How do you grip a surface where arginines, a glutamate and glutamines sit right beside an exposed tryptophan and isoleucine? Burying the nonpolar groups can help, but any charge buried along with them needs a partner. That was the problem facing an antibody Fv against an XRE-family transcriptional regulator from Conexibacter.

Target sequence, possibly a single domain: MPDATPFLRALGRALRERREELGLTQEAVSLRTGVPQRRIWELEAGIGNPTARTLLRLVSGLDMPCSELFTRAERIAALPGAATADGD

Starting Fv: VH: EVQLVESGGGLVQPGGSLRLSCAASGYTFSAYSINWVRQAPGKGLEWVGDIDAGEGITNYNQNFKDRFTISRDKSKNTAYLQMNSLRAEDTAVYYCARTHPPSPDEEPVDYWGQGTLVTVSS VL: DIQMTQSPSSLSASVGDRVTITCRASESLRKGEYNFLNWFQQKPGKAPKLLIYSASNLQSGVPSRFSGSGSGTDFTLTISSLQPEDFATYYCHQDLKYPYAFGQGTKVEIK

Here is the predicted structure of the unmutated complex.
């Protein structure tokens, strides 16, 4: 039974970073995509579990393919210390 | 400035119907949910239901599911509460609210209307 | 459905008193690092006002005498030194899981 939490955190970070690259607020992404702002927030916080339909809407509004989202998420999940909140 | 304004309350007989309106302004209406919350005289707050203003998906407190319907009109930035088969126990002040997002990344802000009184009396 | 129980239902206090109100949820309100528990203040004839979000975060503009604590199922609102404007009814509220719910409220009255 794989734990999805680390990947969902990485997916959320990938979504947030892309949105910030575009200079968009969560409200602006919601307007573009029809995804409620609260759902976008939950996904970025790593506590949402999106449907494929929701992901497709988001990546379309963020001007990237779904494959790029997953590529970014996998790269984030592989980073040393990416999951650590402790720091030194 | 974000504002929510309820209207449509009044006196109605048991078994009657009433539609409340919640006019929203000052924010992107389709991005957020509108909640309906009621308060009977001298009683606590009771969540009635909500609607996602963008897609129109609704959720209800089971106590109201068969008699109350929540809807919205995106072109008017307005949510509605249609109340049917009204009973004396439905007498209350009805509020609409856009409650804060639960996020450390955004400053949370809640917005409530002033409330509209519905009185169900024979 | 998540049941929300506040205690006490009412209390009488004097200006300057420390007031503690508790809220218990029938299921954990924690998801990830967040607790989906909020505290509202309501004065007669007015809409509720958000005081505390995510169990312990003070809303902008709310006096520092208000604080929230707890996690999971047990939560506390504390007013460290009660002021005349704090006589009101206080509600806990959960927004983790539909149907959302308020506690029954705690009325804080002048002794």
């Amino acid at each position: 039974m794989p734990d999805a939490t680390p990947f969902l955190r990485a997916l959320g970070r990938a979504l947030r970073e892309r949105r910030e690259e575009l200079g968009l607020t969560q409200e602006a992404v919601s307007l573009r995509t029809g995804v409620p702002q609260r759902r976008i927030w939950e996904l970025e916080a790593g506590i949402g579990n999106p449907t494929a339909r929701t992901l497709l809407r988001l990546v379309s509004g963020l001007d990237m393919p779904c494959s790029e989202l997953f590529t970014r998420a996998e790269r984030i999940a592989a980073l040393p210390g990416a999951a650590t909140a402790d720091g030194d | 400035e974000v504002q929510l304004v309820e209207s449509g309350g009044g006196l109605v007989q048991p078994g009657g119907s009433l539609r409340l309106s919640c006019a929203a302004s000052g924010y992107t209406f389709s991005a957020y949910s509108i909640n309906w919350v009621r308060q009977a005289p001298g009683k606590g707050l009771e969540w009635v239901g909500d609607i996602d203003a963008g897609e129109g998906i609704t959720n209800y407190n089971q106590n109201f599911k068969d008699r109350f319907t929540i809807s919205r009109d995106k072109s008017k930035n307005t949510a509605y509460l249609q109340m049917n088969s009204l009973r004396a126990e439905d007498t209350a002040v009805y509020y609409c609210a856009r409650t804060h997002p639960p996020s450390p990344d955004e400053e949370p802000v809640d917005y409530w209307g002033q409330g509209t009184l519905v009185t169900v009396s024979s | 459905d998540i049941q929300m129980t506040q205690s006490p239902s009412s209390l009488s206090a004097s200006v300057g008193d420390r007031v503690t109100i508790t809220c218990r949820a029938s299921e954990s309100l924690r998801k990830g690092e967040y607790n989906f528990l909020n505290w509202f203040q309501q004065k007669p004839g007015k809409a509720p006002k958000l005081l505390i979000y995510s169990a312990s975060n003070l809303q902008s503009g709310v006096p520092s005498r208000f604080s929230g604590s707890g996690s999971g199922t047990d939560f506390t609102l504390t007013i460290s030194s009660l002021q005349p404007e704090d006589f009101a009814t206080y509600y806990c509220h959960q927004d983790l899981k539909y149907p959302y719910a308020f506690g029954q409220g705690t009325k804080v009255e002048i002794k």

Numbering runs sequentially along each chain, without an antibody scheme. All structures and binding effects here were computed, not measured, and may be mistaken.

At the start, heavy-chain CDR-H1 lay against target E27, L31 and Q37. CDR-H3 and light-chain CDR-L1 shared target W41, while light-chain D95 paired with target R38. Each trial was compared with the parent, meaning the best design up to then.

Trial 1 combined heavy-chain T28G and E55D, and predicted binding was improved. Glycine gave up threonine's packing and side-chain hydrogen bond but kept the backbone hydrogen bond to target E27, and heavy-chain A31 now packed against target L31. The shorter aspartate lost the salt bridge to target R57. CDR-H1 may have settled closer, though neither mutation was tested alone. Both were carried forward.

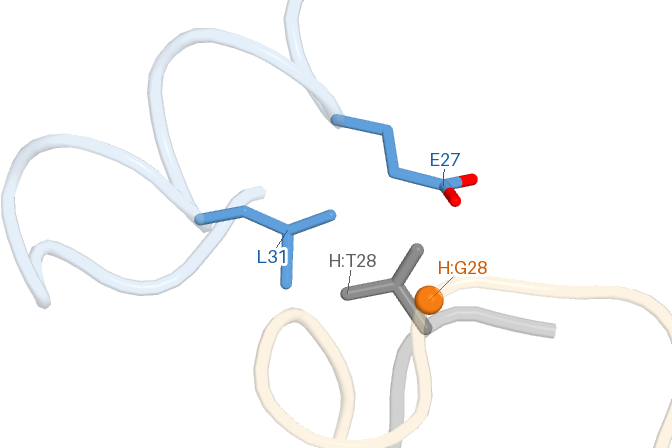
Heavy-chain T28G near target E27 and L31, with the old side chain gray, the new one orange and target residues blue. These views use one predicted model apiece and draw its polar contacts as dashes; the description keeps to bonds found in a majority of the models.

Trial 2, heavy-chain D105I with light-chain G32Q and Y34R, was predicted to impair binding severely. The variant could not be placed reliably, so its contacts are unknown. Isoleucine could not replace the aspartate's salt bridge to target R16, and arginine put a charge where tyrosine had covered target W41, A45 and I47. Either may have been costly.

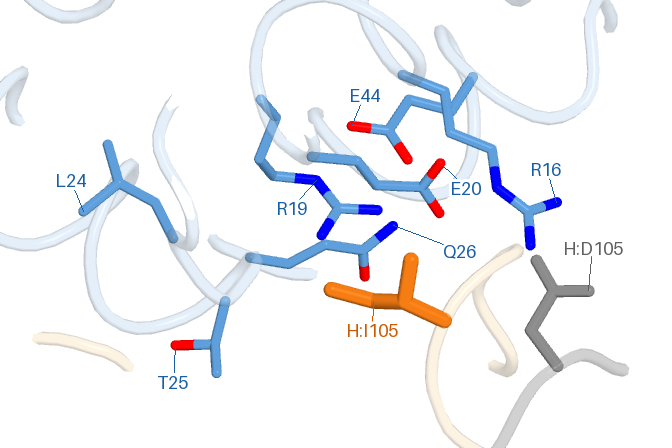
Heavy-chain D105I overlaid on the parent's pose, near target R16, R19, T25 and Q26.

Heavy-chain S103T with light-chain G32W and Y34F, in trial 3, was expected to give a much weaker binder. Yet phenylalanine kept tyrosine's packing, tryptophan added packing on target T5 and I47, and threonine only brushed the target. The contacts do not explain the drop, although replacing a flexible glycine might have strained CDR-L1.

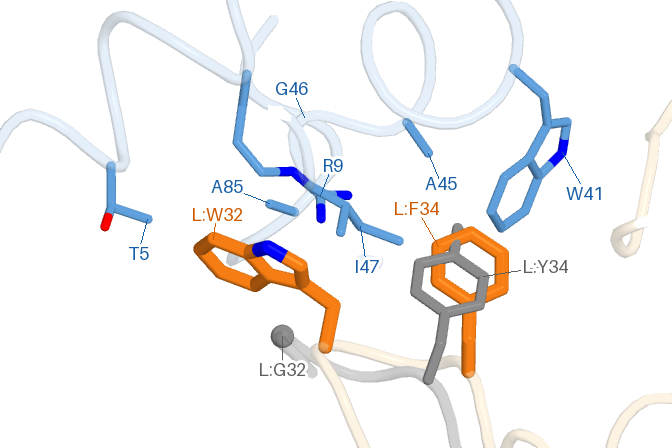
Light-chain Y34F and G32W near target T5, W41, A45 and I47.

Trial 4 brought heavy-chain T99M with light-chain N57S and Y98H, a set predicted to be helpful. None of these positions held a steady target contact before or after. However, heavy-chain D105 gained packing on target T25 and a hydrogen bond to the target's Q26 backbone, suggesting an indirect adjustment of CDR-H3. This became the parent.

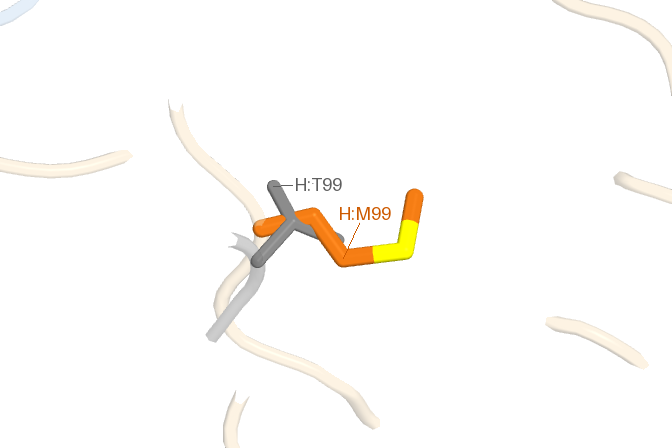
Heavy-chain T99M, with no target residue close enough to be drawn.

In trial 5, heavy-chain D52E, P102R and V109Q were predicted to improve binding. Aspartate had only grazed target P36, whereas the longer glutamate reached a salt bridge with target R39. Arginine kept proline's packing on target W41, and the backbone hydrogen bond at that position moved from target W41 to Q37, though the new charge sat near target R38.

Heavy-chain Q109 stayed clear of the target. Target R38 lost packing from heavy-chain P101 but gained a hydrogen bond from light-chain Y100. The new polar pairings plausibly outweighed the repulsion, and all three mutations were kept.

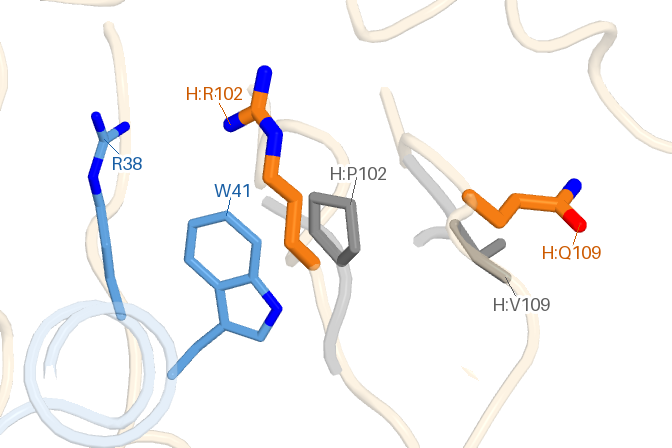
Heavy-chain P102R and V109Q, shown with target R38 and W41.

With heavy-chain Y27R and G28R in trial 6, predicted binding was sharply reduced. Heavy-chain R27 found no steady partner, while R28 formed a salt bridge with target E27 in place of the backbone hydrogen bond. Heavy-chain A31 lost its hold on target L31 and Q37, and heavy-chain Y32 lost its hydrogen bond to target E27. An attractive charge pair apparently could not pay for unseating the loop.

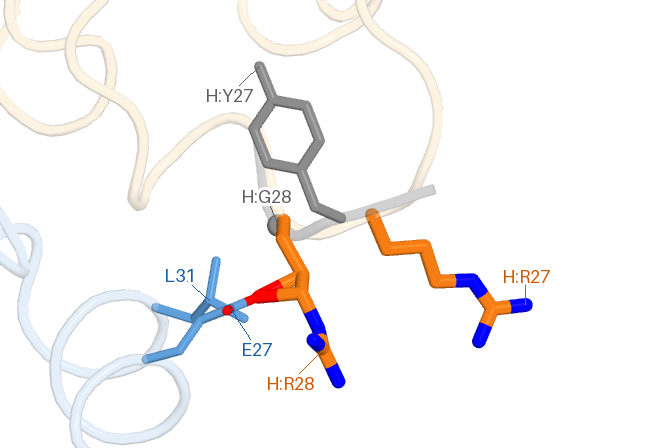
Heavy-chain G28R and Y27R beside target E27 and L31.

Trial 7 tried heavy-chain S30L and P104I with light-chain Y34S, which together were predicted to be very harmful. No dependable complex emerged. In the parent, light-chain Y34 covered target W41, A45 and I47 and by now also hydrogen-bonded to target D88, a span too great for serine. Replacing the rigid proline against target Q26 may also have loosened CDR-H3.

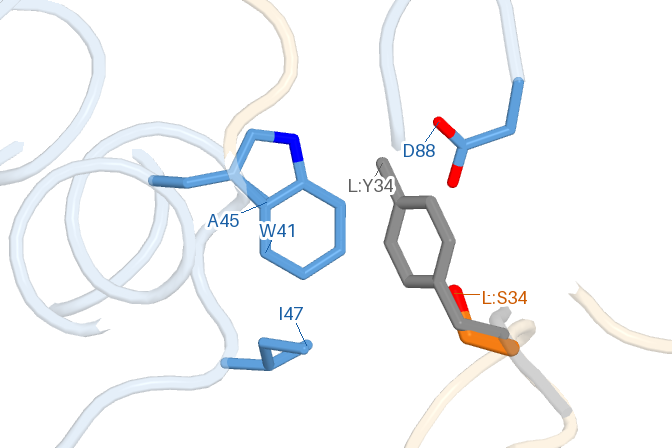
Light-chain Y34S overlaid on the parent's pose, near target W41, A45, I47 and D88.

The trial 8 variant, heavy-chain Y27L plus S103A, was expected to be a weaker binder. Before and after, the first position only skimmed target E27 and the second skimmed target Q26, Q37 and W41. The contacts offer no explanation, though the original side chains may have supported their own loops.

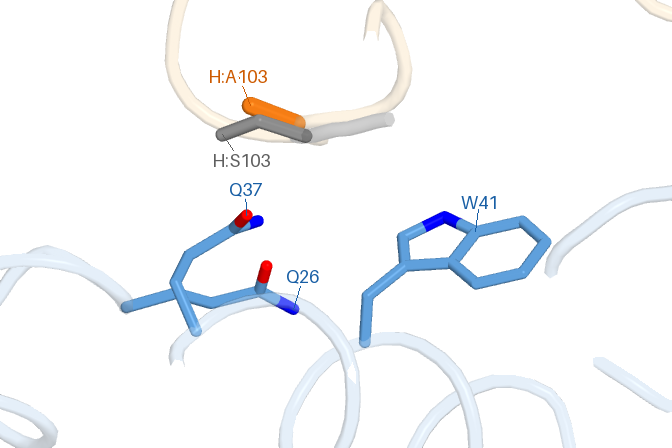
Heavy-chain S103A near target Q26, Q37 and W41.

Trial 9 made heavy-chain S30I, A31P and P104T, and predicted binding fell steeply. The variant had no trustworthy placement. The alanine had packed on target L31 and hydrogen-bonded backbone to backbone with target Q37. Proline restricts backbone geometry and lacks an amide hydrogen, so it could have disturbed that fit, but the other mutations cannot be excluded.

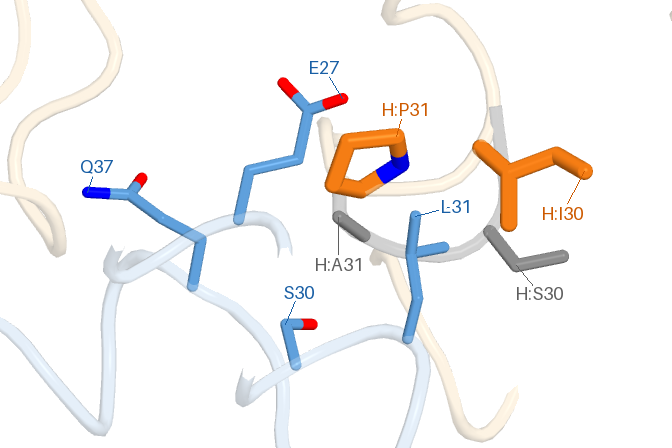
Heavy-chain A31P and S30I overlaid on the parent's pose, near target E27, S30, L31 and Q37.

For trial 10, heavy-chain P101V and R102L with light-chain D95N left predicted binding essentially unchanged. Valine packed on target Q37, and leucine kept arginine's contacts with target Q37 and W41 without repelling target R38. Asparagine retained the backbone hydrogen bond to target R38 but not the salt bridge, and light-chain F36 lost its packing on target W41. Gains and losses may have cancelled, and the parent stayed.

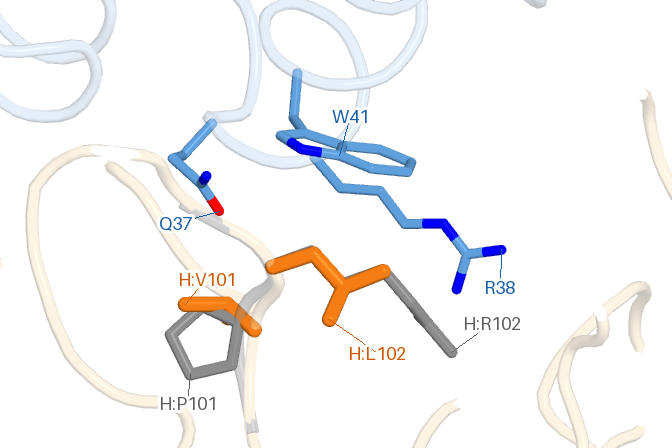
Heavy-chain R102L and P101V beside target Q37, R38 and W41.

Trial 11, heavy-chain G28N and E52D with light-chain E33D, was predicted to impair binding greatly. Asparagine packed on target E27 and L31 while heavy-chain A31 lost contact with the latter, much like the starting arrangement. Heavy-chain D52 lay against target P36 without the salt bridge to target R39, and light-chain D33 remained peripheral. Target R38 also lost contacts with light-chain F36 and Y100. Reach seemed to matter even with charge conserved.

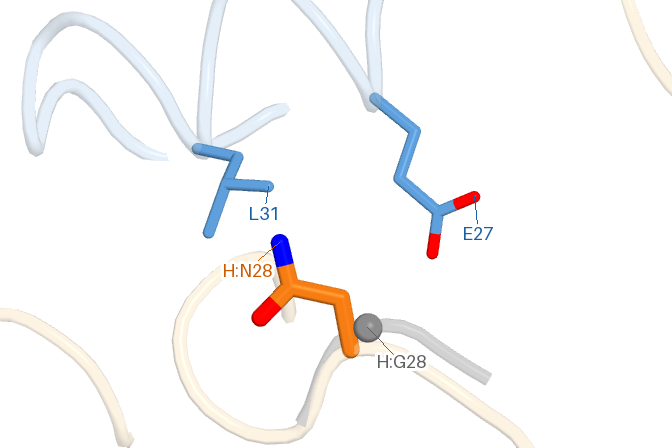
Heavy-chain G28N next to target E27 and L31.

Heavy-chain D105R with light-chain Y34F and F36E made up trial 12, and a far weaker binder was expected. The charge reversal traded a salt bridge with target R19 for one with target E20, leaving arginine near target R16 and R19. Light-chain E36 paired with target R38 but approached target E42 and gave up phenylalanine's packing, while light-chain F34 held only target I47. Light-chain K31 exchanged its hydrogen bond to the target's I47 backbone for a salt bridge with target E42. The new charge pairs evidently did not offset these losses.

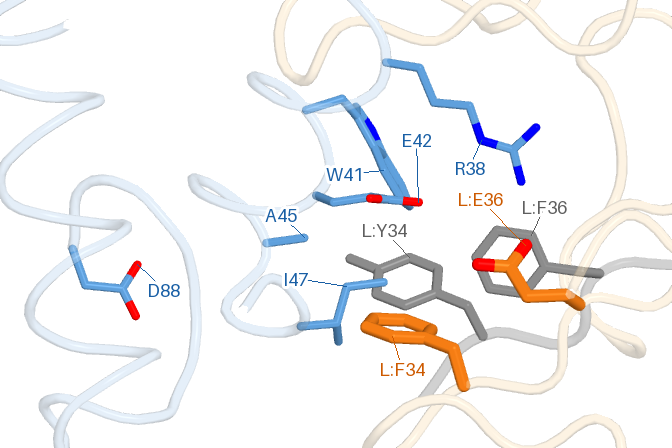
Light-chain Y34F and F36E among target R38, W41, E42, A45, I47 and D88.

In trial 13, light-chain Y34H and F36D were predicted to be highly harmful. Histidine packed only on target I47, and aspartate sat near target E42 with no salt bridge to compensate. Light-chain K31 switched partners as before, and heavy-chain E52 lost target R39. With only these two positions mutated, the result pointed to the value of aromatic cover over target W41 and its neighbors.

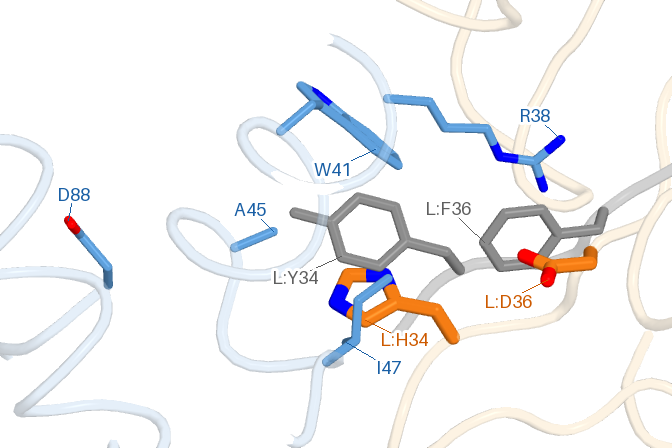
Light-chain Y34H and F36D near target R38, W41, A45, I47 and D88.

Trial 14 joined heavy-chain Y27R and Y32Q to light-chain F36R, and predicted binding was greatly reduced. No reliable pose was found. Heavy-chain Y32 had packed on target E27 and Q37 and hydrogen-bonded to the former, a fit glutamine might not reproduce. Arginine in place of phenylalanine would also bring positive charge toward target R38.

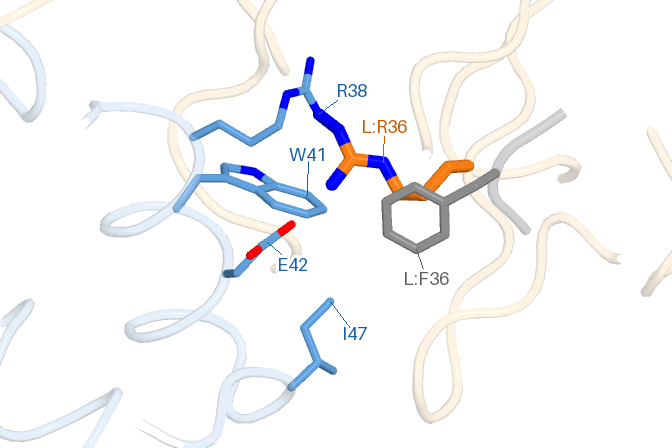
Light-chain F36R with target R38, W41, E42 and I47.

Light-chain Y34N and D95H, in trial 15, were predicted to weaken binding substantially. The binder's placement was again uncertain. Asparagine lacked tyrosine's broad ring and histidine lacked the negative charge that paired with target R38, so neighboring anchors were probably weakened together.

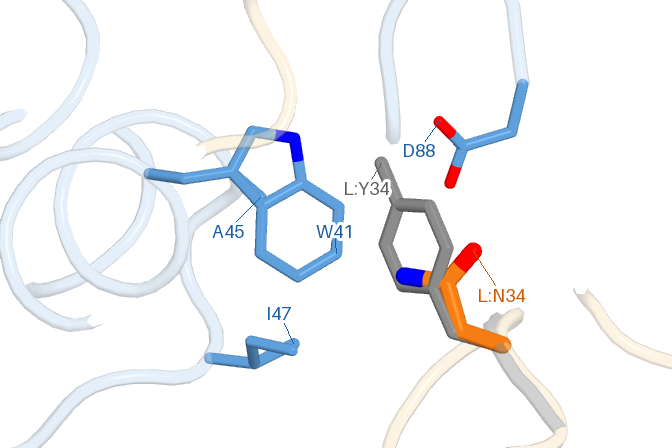
Light-chain Y34N overlaid on the parent's pose, near target W41, A45, I47 and D88.

The best design overall came from trial 5, with a confidently modelled interface and predicted binding much improved over the start. It carried heavy-chain T28G, D52E, E55D, T99M, P102R and V109Q, plus light-chain N57S and Y98H.

Final Fv: VH: EVQLVESGGGLVQPGGSLRLSCAASGYGFSAYSINWVRQAPGKGLEWVGDIEAGDGITNYNQNFKDRFTISRDKSKNTAYLQMNSLRAEDTAVYYCARMHPRSPDEEPQDYWGQGTLVTVSS VL: DIQMTQSPSSLSASVGDRVTITCRASESLRKGEYNFLNWFQQKPGKAPKLLIYSASSLQSGVPSRFSGSGSGTDFTLTISSLQPEDFATYYCHQDLKHPYAFGQGTKVEIK

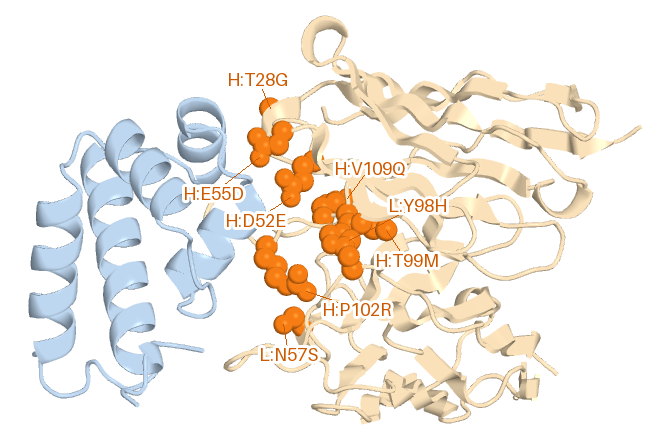
The final complex, with the target pale blue, the binder pale orange and side chains that differ from the start as orange spheres.

The predictions favored aromatic cover over target W41, A45 and I47, supplied by light-chain Y34 and F36. Every variant replacing either fared much worse, though always with more than one mutation. They also favored acids that reach the target's arginines: heavy-chain E52 for R39, heavy-chain D105 for R19, and light-chain D95 for R38, although asparagine was tolerated there in one combination. Against target E27, L31 and Q37, the preferred fit was small heavy-chain G28 and A31, bonding through their backbones, beside the heavy-chain Y32 ring. Heavy-chain position 102 packed on target W41 as proline, arginine or leucine, so it did not seem to need a charge.

By these predictions, the things to avoid are bulk or proline in that tight stretch of CDR-H1, small or charged replacements for the light-chain aromatics, and salt bridges bought at the expense of existing packing and backbone hydrogen bonds.